# Side-chain swaps in a nanobody against a DUF1934 domain-containing protein

The target was a DUF1934 domain-containing protein: MAERGIPVNIHIETRHWQDGERDDLTQDVTGHYVQMGDTLYLRYDEQLDNQPPAVVTMRIKADGTVRLSRNHEELQMKLFFAANQRVEATYRTPYGLIPIDTETTNLNVAVNRTPLMGTVAIDYRLYTDGQPLGKYQIRLHFNA

The starting nanobody, numbered sequentially like the target, was: EVQLVESGGGLVQAGGSLRLSCVASGIRIQFYLMAWYRQPPGNERDWVATILGKYTKYADSVKGRFTVSRDNAKNTLYLQMNSLEPEDTATYYCWDARGVIWGQGTLVTVSS

Nothing was measured in a laboratory: every structure and outcome here was a computational prediction.

## F31H

Relative to the starting nanobody, F31H was predicted to bind worse. The binder's Phe31, in CDR1, had rested against target His16, Gln18, Glu21, Arg22 and Asp23. The mutant could not be placed reliably, perhaps because a smaller, more polar ring covered that patch less well.

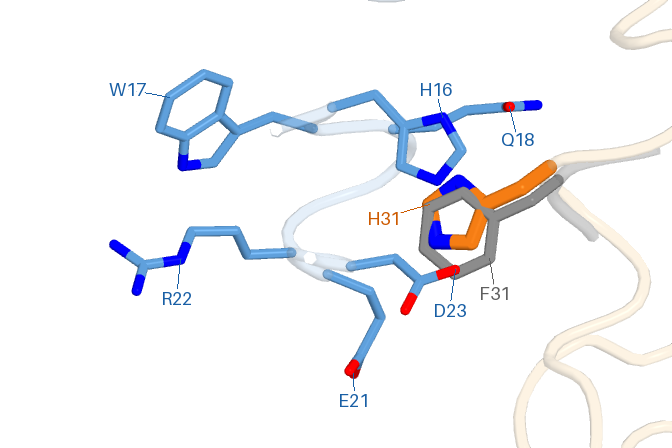
F31H, with the old side chain gray, the new one orange, and target residues including His16, Gln18 and Glu21 blue. Each close-up shows one of several predicted models, with close polar atoms joined by dashes; only those that persist from model to model count as bonds in the text.

## G53P/R98P

If tested, G53P/R98P was expected to fall far behind the current lead, still the starting design. Binder Gly53 in CDR2 and Arg98 in CDR3 had only grazed the target, yet the mutant had no convincing binding position. Proline restricts the backbone and may have distorted either loop.

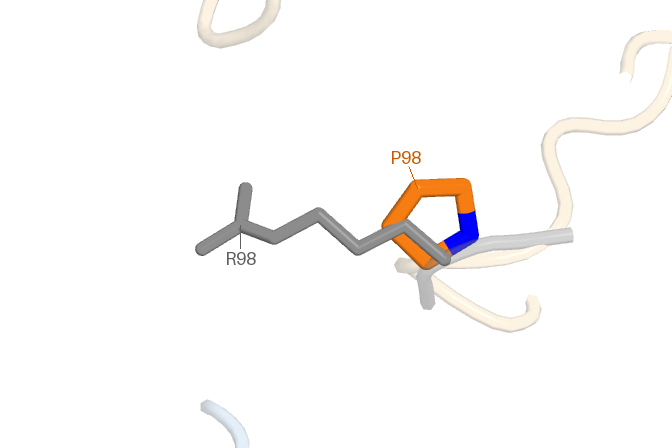
R98P, with the mutant laid onto the earlier design's pose and no target residue near enough to draw.

## Q30D

Following Q30D, predicted binding was far weaker. Binder Gln30 had hydrogen-bonded with target Gln18 and leaned on target Glu21. With aspartate the pose became uncertain, plausibly because its negative charge repelled that glutamate.

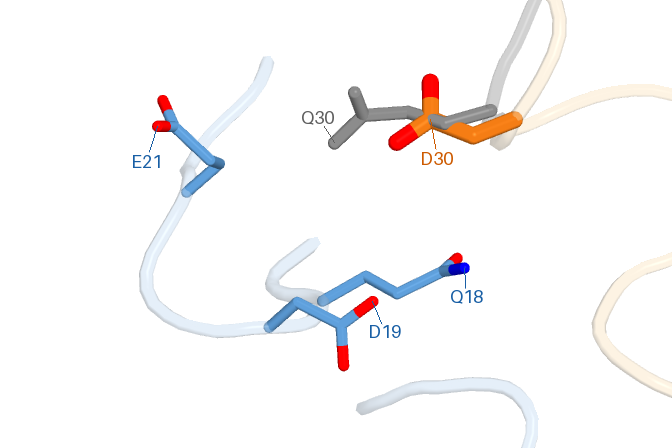
Q30D beside target Gln18, Asp19 and Glu21.

## W95Y

Compared with the current lead, W95Y was predicted to bind about the same and was not kept. The binder's Trp95, in CDR3, had pressed against target Leu75, which the smaller tyrosine scarcely reached. Close packing there appeared dispensable.

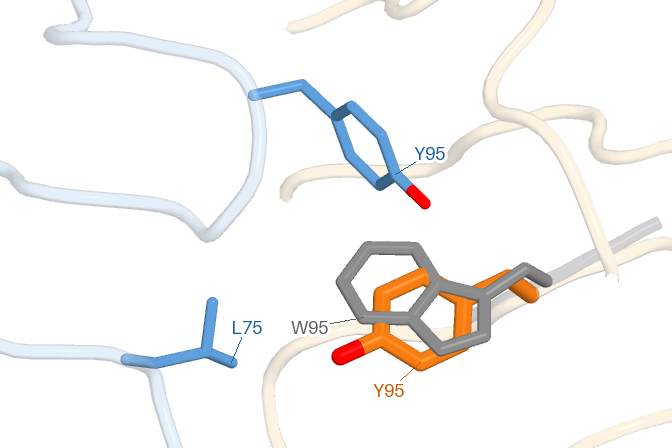
W95Y with target Leu75 and Tyr95.

## R28E/L52M

In a test, R28E/L52M was expected to trail the current lead by a wide margin. Binder Arg28 had formed a salt bridge with target Glu21, while binder Leu52 had nestled against target Tyr91, Thr128 and Leu133. No dependable pose emerged, and this mutant alone could not separate the swaps' effects.

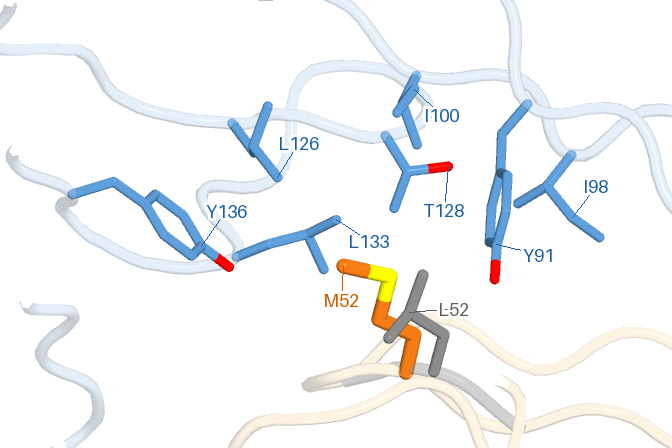
L52M among target residues including Tyr91, Thr128 and Leu133.

## R28E

After R28E alone, modelled binding was also far weaker and the pose unresolved. Besides its salt bridge, binder Arg28 had hydrogen-bonded to the backbone of target Arg22. Glutamate could replace neither interaction and probably repelled target Glu21. This swap sufficed to explain the preceding loss, leaving the effect of L52M unknown.

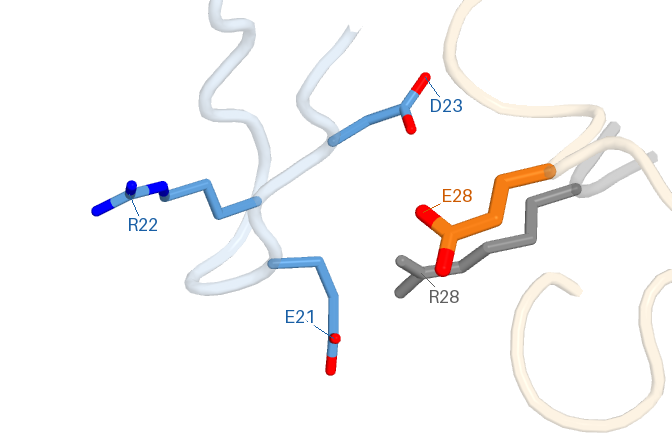
R28E beside target Glu21, Arg22 and Asp23.

## Q30M/V100S

Relative to the current lead, Q30M/V100S was predicted to bind better, and both swaps were carried forward. Binder Met30 kept the hydrogen bond from its backbone to target Gln18 and the packing against target Glu21, but lost glutamine's side-chain bond. In CDR3, Ser100 traded valine's packing against target His72 and Glu73 for a hydrogen bond to the latter, a plausible use for a hydroxyl on this polar surface.

Elsewhere, binder Ile101 settled against target Gln51, and binder Arg70 lost its salt bridge with target Asp19. Neither swap could be credited alone.

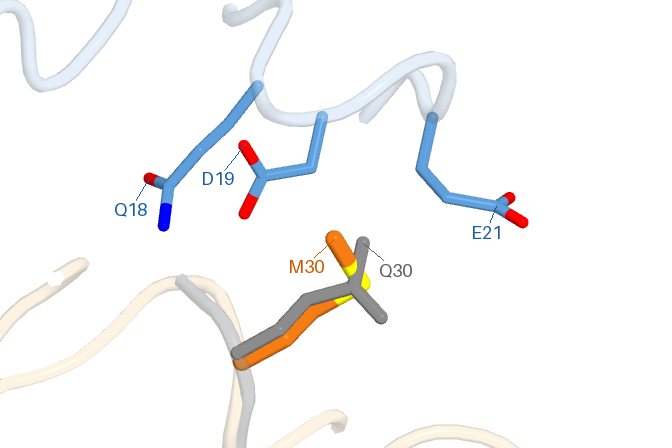
Q30M beside target Gln18, Asp19 and Glu21.

## R98Y/G99T

If tested, R98Y/G99T was expected to finish about level with the current lead, and it was set aside. Replacing a loosely engaged arginine, binder Tyr98 hydrogen-bonded to target Glu46 and held target Arg70 through packing and a backbone hydrogen bond. Binder Thr99 remained as peripheral as glycine. Binder Tyr32 lost its hydrogen bond to target Asp23, possibly offsetting the gains.

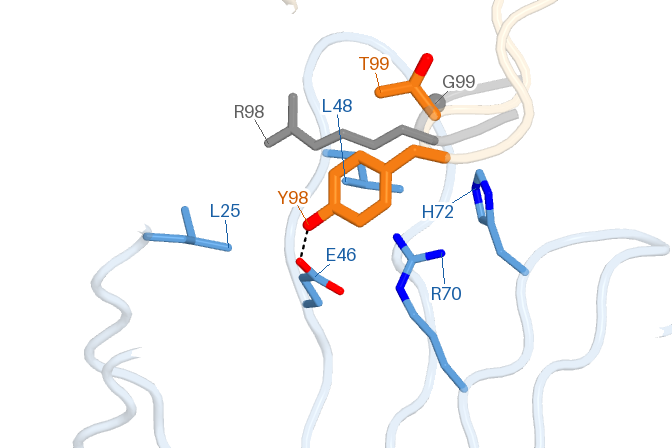
R98Y/G99T near target Glu46, Leu48, Arg70 and His72.

## F31N

Following F31N, the target was predicted to be held far more weakly, with no trustworthy pose. Like histidine, asparagine is smaller and more polar than binder Phe31, suggesting that the patch around target His16 and Gln18 favored a broad nonpolar ring.

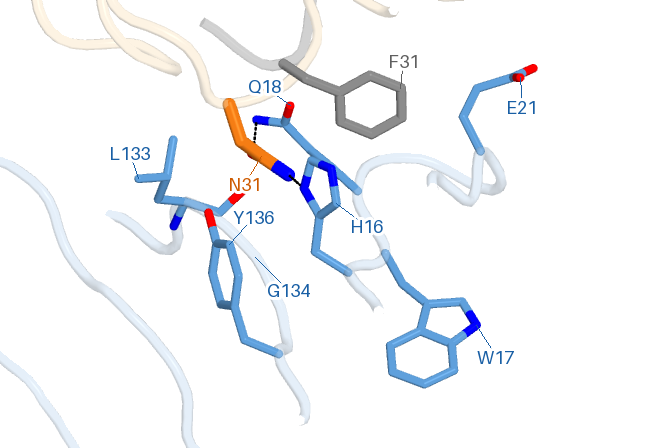
F31N with target residues including His16, Trp17, Gln18 and Glu21.

## Y55L

Against the current lead, Y55L was predicted to bind worse. Binder Tyr55, in CDR2, had lain across target Ile98, Pro99 and Asp129, whereas leucine packed only against target Thr128. The flat ring probably covered this loop better. Binder Arg98 also gained a salt bridge with target Glu46 but approached the like charge of target Arg70.

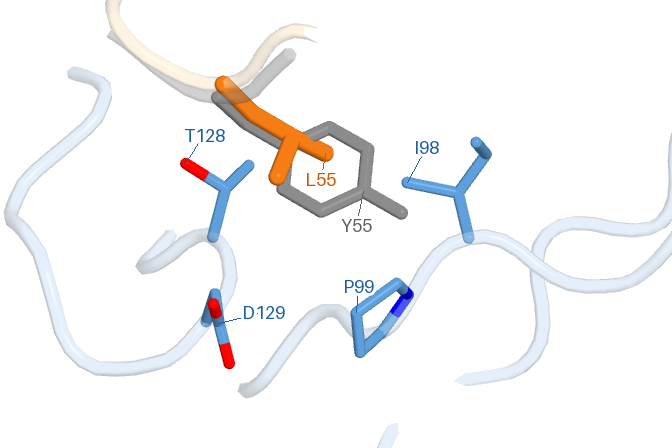
Y55L with target Ile98, Pro99, Thr128 and Asp129.

## S100T

In a test, S100T was expected to roughly match the current lead, so serine stayed. Binder Thr100 exchanged the hydrogen bond to target Glu73 for one from its backbone to target Gln51. Binder Met30 gained packing against target Gln18 while binder Ile101 left target Gln51, apparently an even trade.

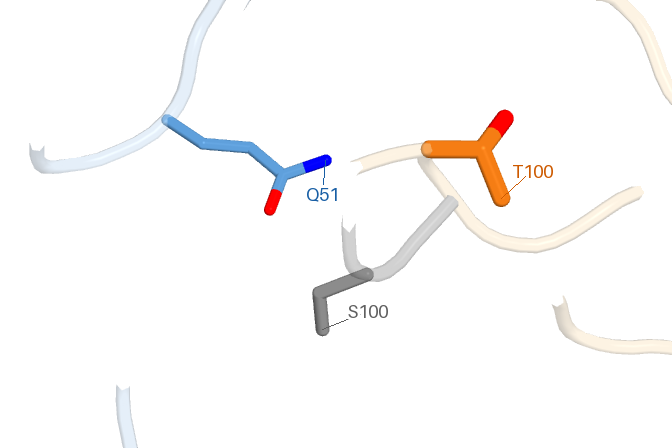
S100T beside target Gln51, with the old binder laid onto the new pose.

## K57A/R98Y

After K57A/R98Y, computed binding was weaker. Binder Tyr98 again engaged target Glu46 and Arg70, while binder Ala57 lost lysine's light contact with target Tyr95 and Leu97. Because R98Y had been tolerated alongside G99T, K57A was the likelier cause, though it was never tried alone.

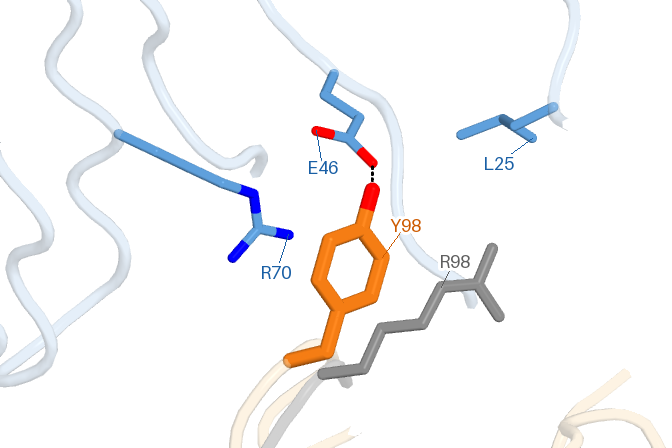
R98Y with target Leu25, Glu46 and Arg70.

## F31W/Y32F

Relative to the current lead, F31W/Y32F was predicted to bind far worse. Binder Trp31 kept phenylalanine's partners and added target Trp17, but binder Phe32 lacked the hydroxyl that had bonded to target Asp23. Binder Arg28 also lost its bond to the backbone of target Arg22. Extra bulk, the missing hydroxyl or both could have been responsible.

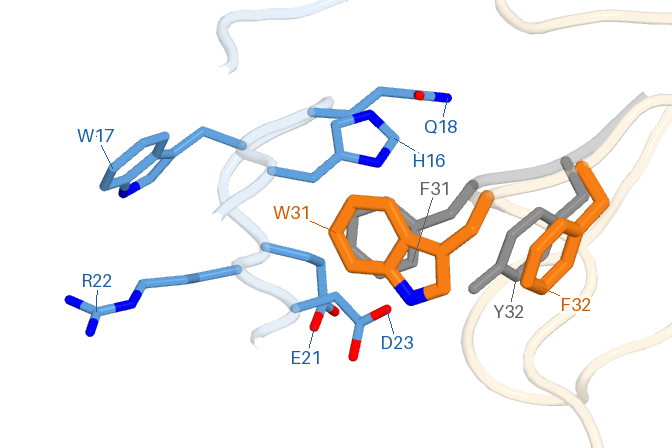
F31W/Y32F near target residues including Trp17, Arg22 and Asp23.

## G53P

If tested alone, G53P was expected to land far behind the current lead. Binder Gly53 had merely brushed target Gln18 and Leu133, so lost contacts hardly explained why the mutant lacked a reliable pose. CDR2 may have needed glycine's small size or backbone freedom.

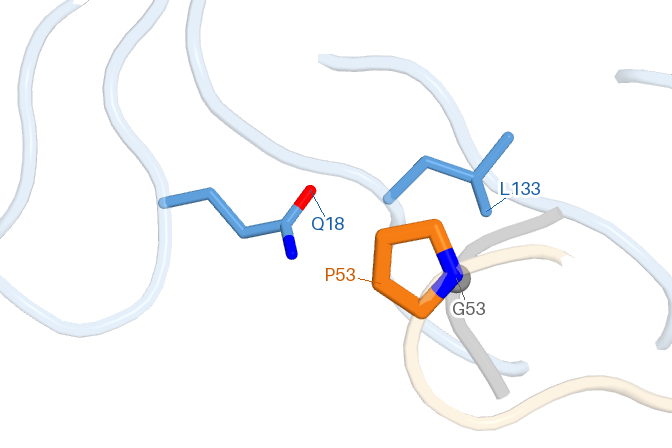
G53P near target Gln18 and Leu133.

## A35Y

Following A35Y, predicted binding was about unchanged, and alanine was retained. Binder Ala35 had made no lasting contact, whereas tyrosine reached target Tyr95. That target ring gained a hydrogen bond from binder Tyr37 but lost its bond and packing with binder Thr50, so the swap seemed mainly to redistribute contacts.

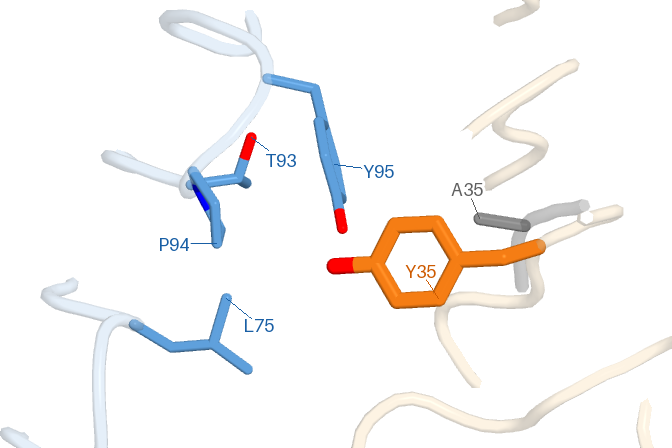
A35Y with target Leu75, Thr93, Pro94 and Tyr95.

## A97G

Compared with the current lead, A97G was predicted to bind better and was carried forward. Both binder residues only skimmed target Leu75 and Tyr91, with glycine also near target Arg70, so local contacts did not explain the gain. A more flexible CDR3 may have let the nanobody settle differently: its Glu1 gained a backbone hydrogen bond to target Asp49, and its Met30 packed against target Gln18.

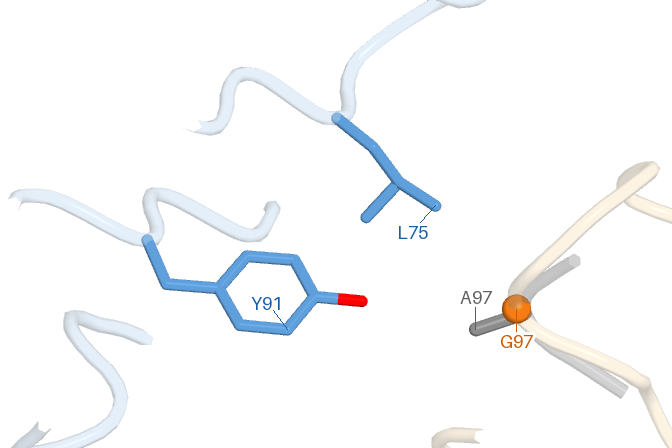
A97G near target Leu75 and Tyr91.

## G99R

In a test, G99R was expected to run about even with the current lead, and it was not adopted. Where glycine had made little contact, binder Arg99 formed a salt bridge with target Asp49. However, binder Glu1 lost its bond to that aspartate, and binder Tyr37 and Tyr55 lost some packing, perhaps cancelling the benefit.

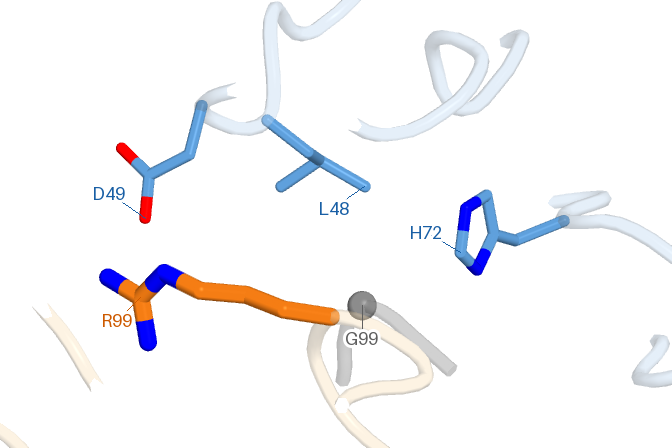
G99R with target Leu48, Asp49 and His72.

## S100E

Following S100E, the target was predicted to be bound better, and the swap was kept. In the current lead, binder Ser100 had been only loosely engaged. Glutamate lay along target His72, Glu73, Glu74 and Leu75, hydrogen-bonding to the histidine and the backbone of Glu74. Its reach and ability to accept hydrogen bonds apparently outweighed the nearby negative charges. Binder Leu33 also gained packing against target Ile98.

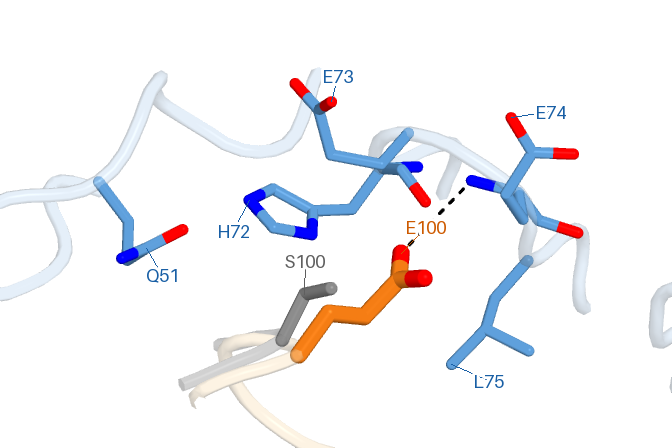
S100E with target Gln51, His72, Glu73, Glu74 and Leu75.

## Q30M/A97G/V100E

The best design combined Q30M/A97G/V100E, had a confidently modelled interface and was predicted to bind far better than the start: EVQLVESGGGLVQAGGSLRLSCVASGIRIMFYLMAWYRQPPGNERDWVATILGKYTKYADSVKGRFTVSRDNAKNTLYLQMNSLEPEDTATYYCWDGRGEIWGQGTLVTVSS

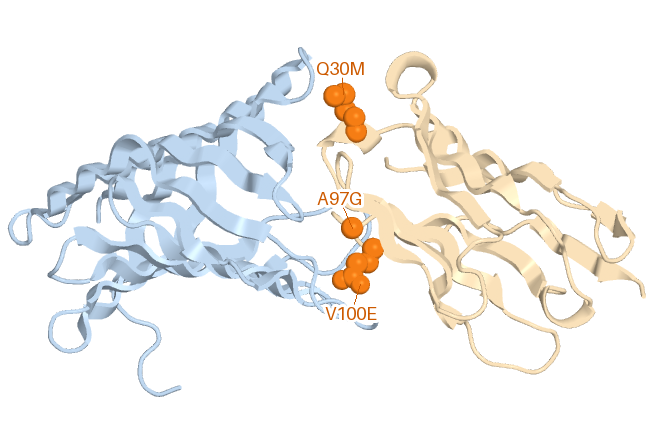
The whole complex, with the target pale blue, the binder pale orange and the Q30M/A97G/V100E positions as orange spheres.

## What this target wants from a binder

In CDR1, the predictions favored a positive Arg28 facing target Glu21, an uncharged Met30 and the nonpolar ring of Phe31. Binder Leu33, Leu52 and aromatic Tyr55 covered the surface around target Tyr91 and Ile98, while binder Tyr37, Trp47, Thr50 and Lys57 surrounded target Tyr95. In CDR3, the predictions preferred glycine at 97 and a long hydrogen-bond acceptor, glutamate, at 100.

They argued against acidic residues at binder positions 28 and 30, smaller polar ones at 31, proline at 53 and leucine at 55, as well as the pairs F31W/Y32F and K57A/R98Y. New contacts at binder positions 35, 98 and 99 brought no predicted advantage when others were lost in exchange.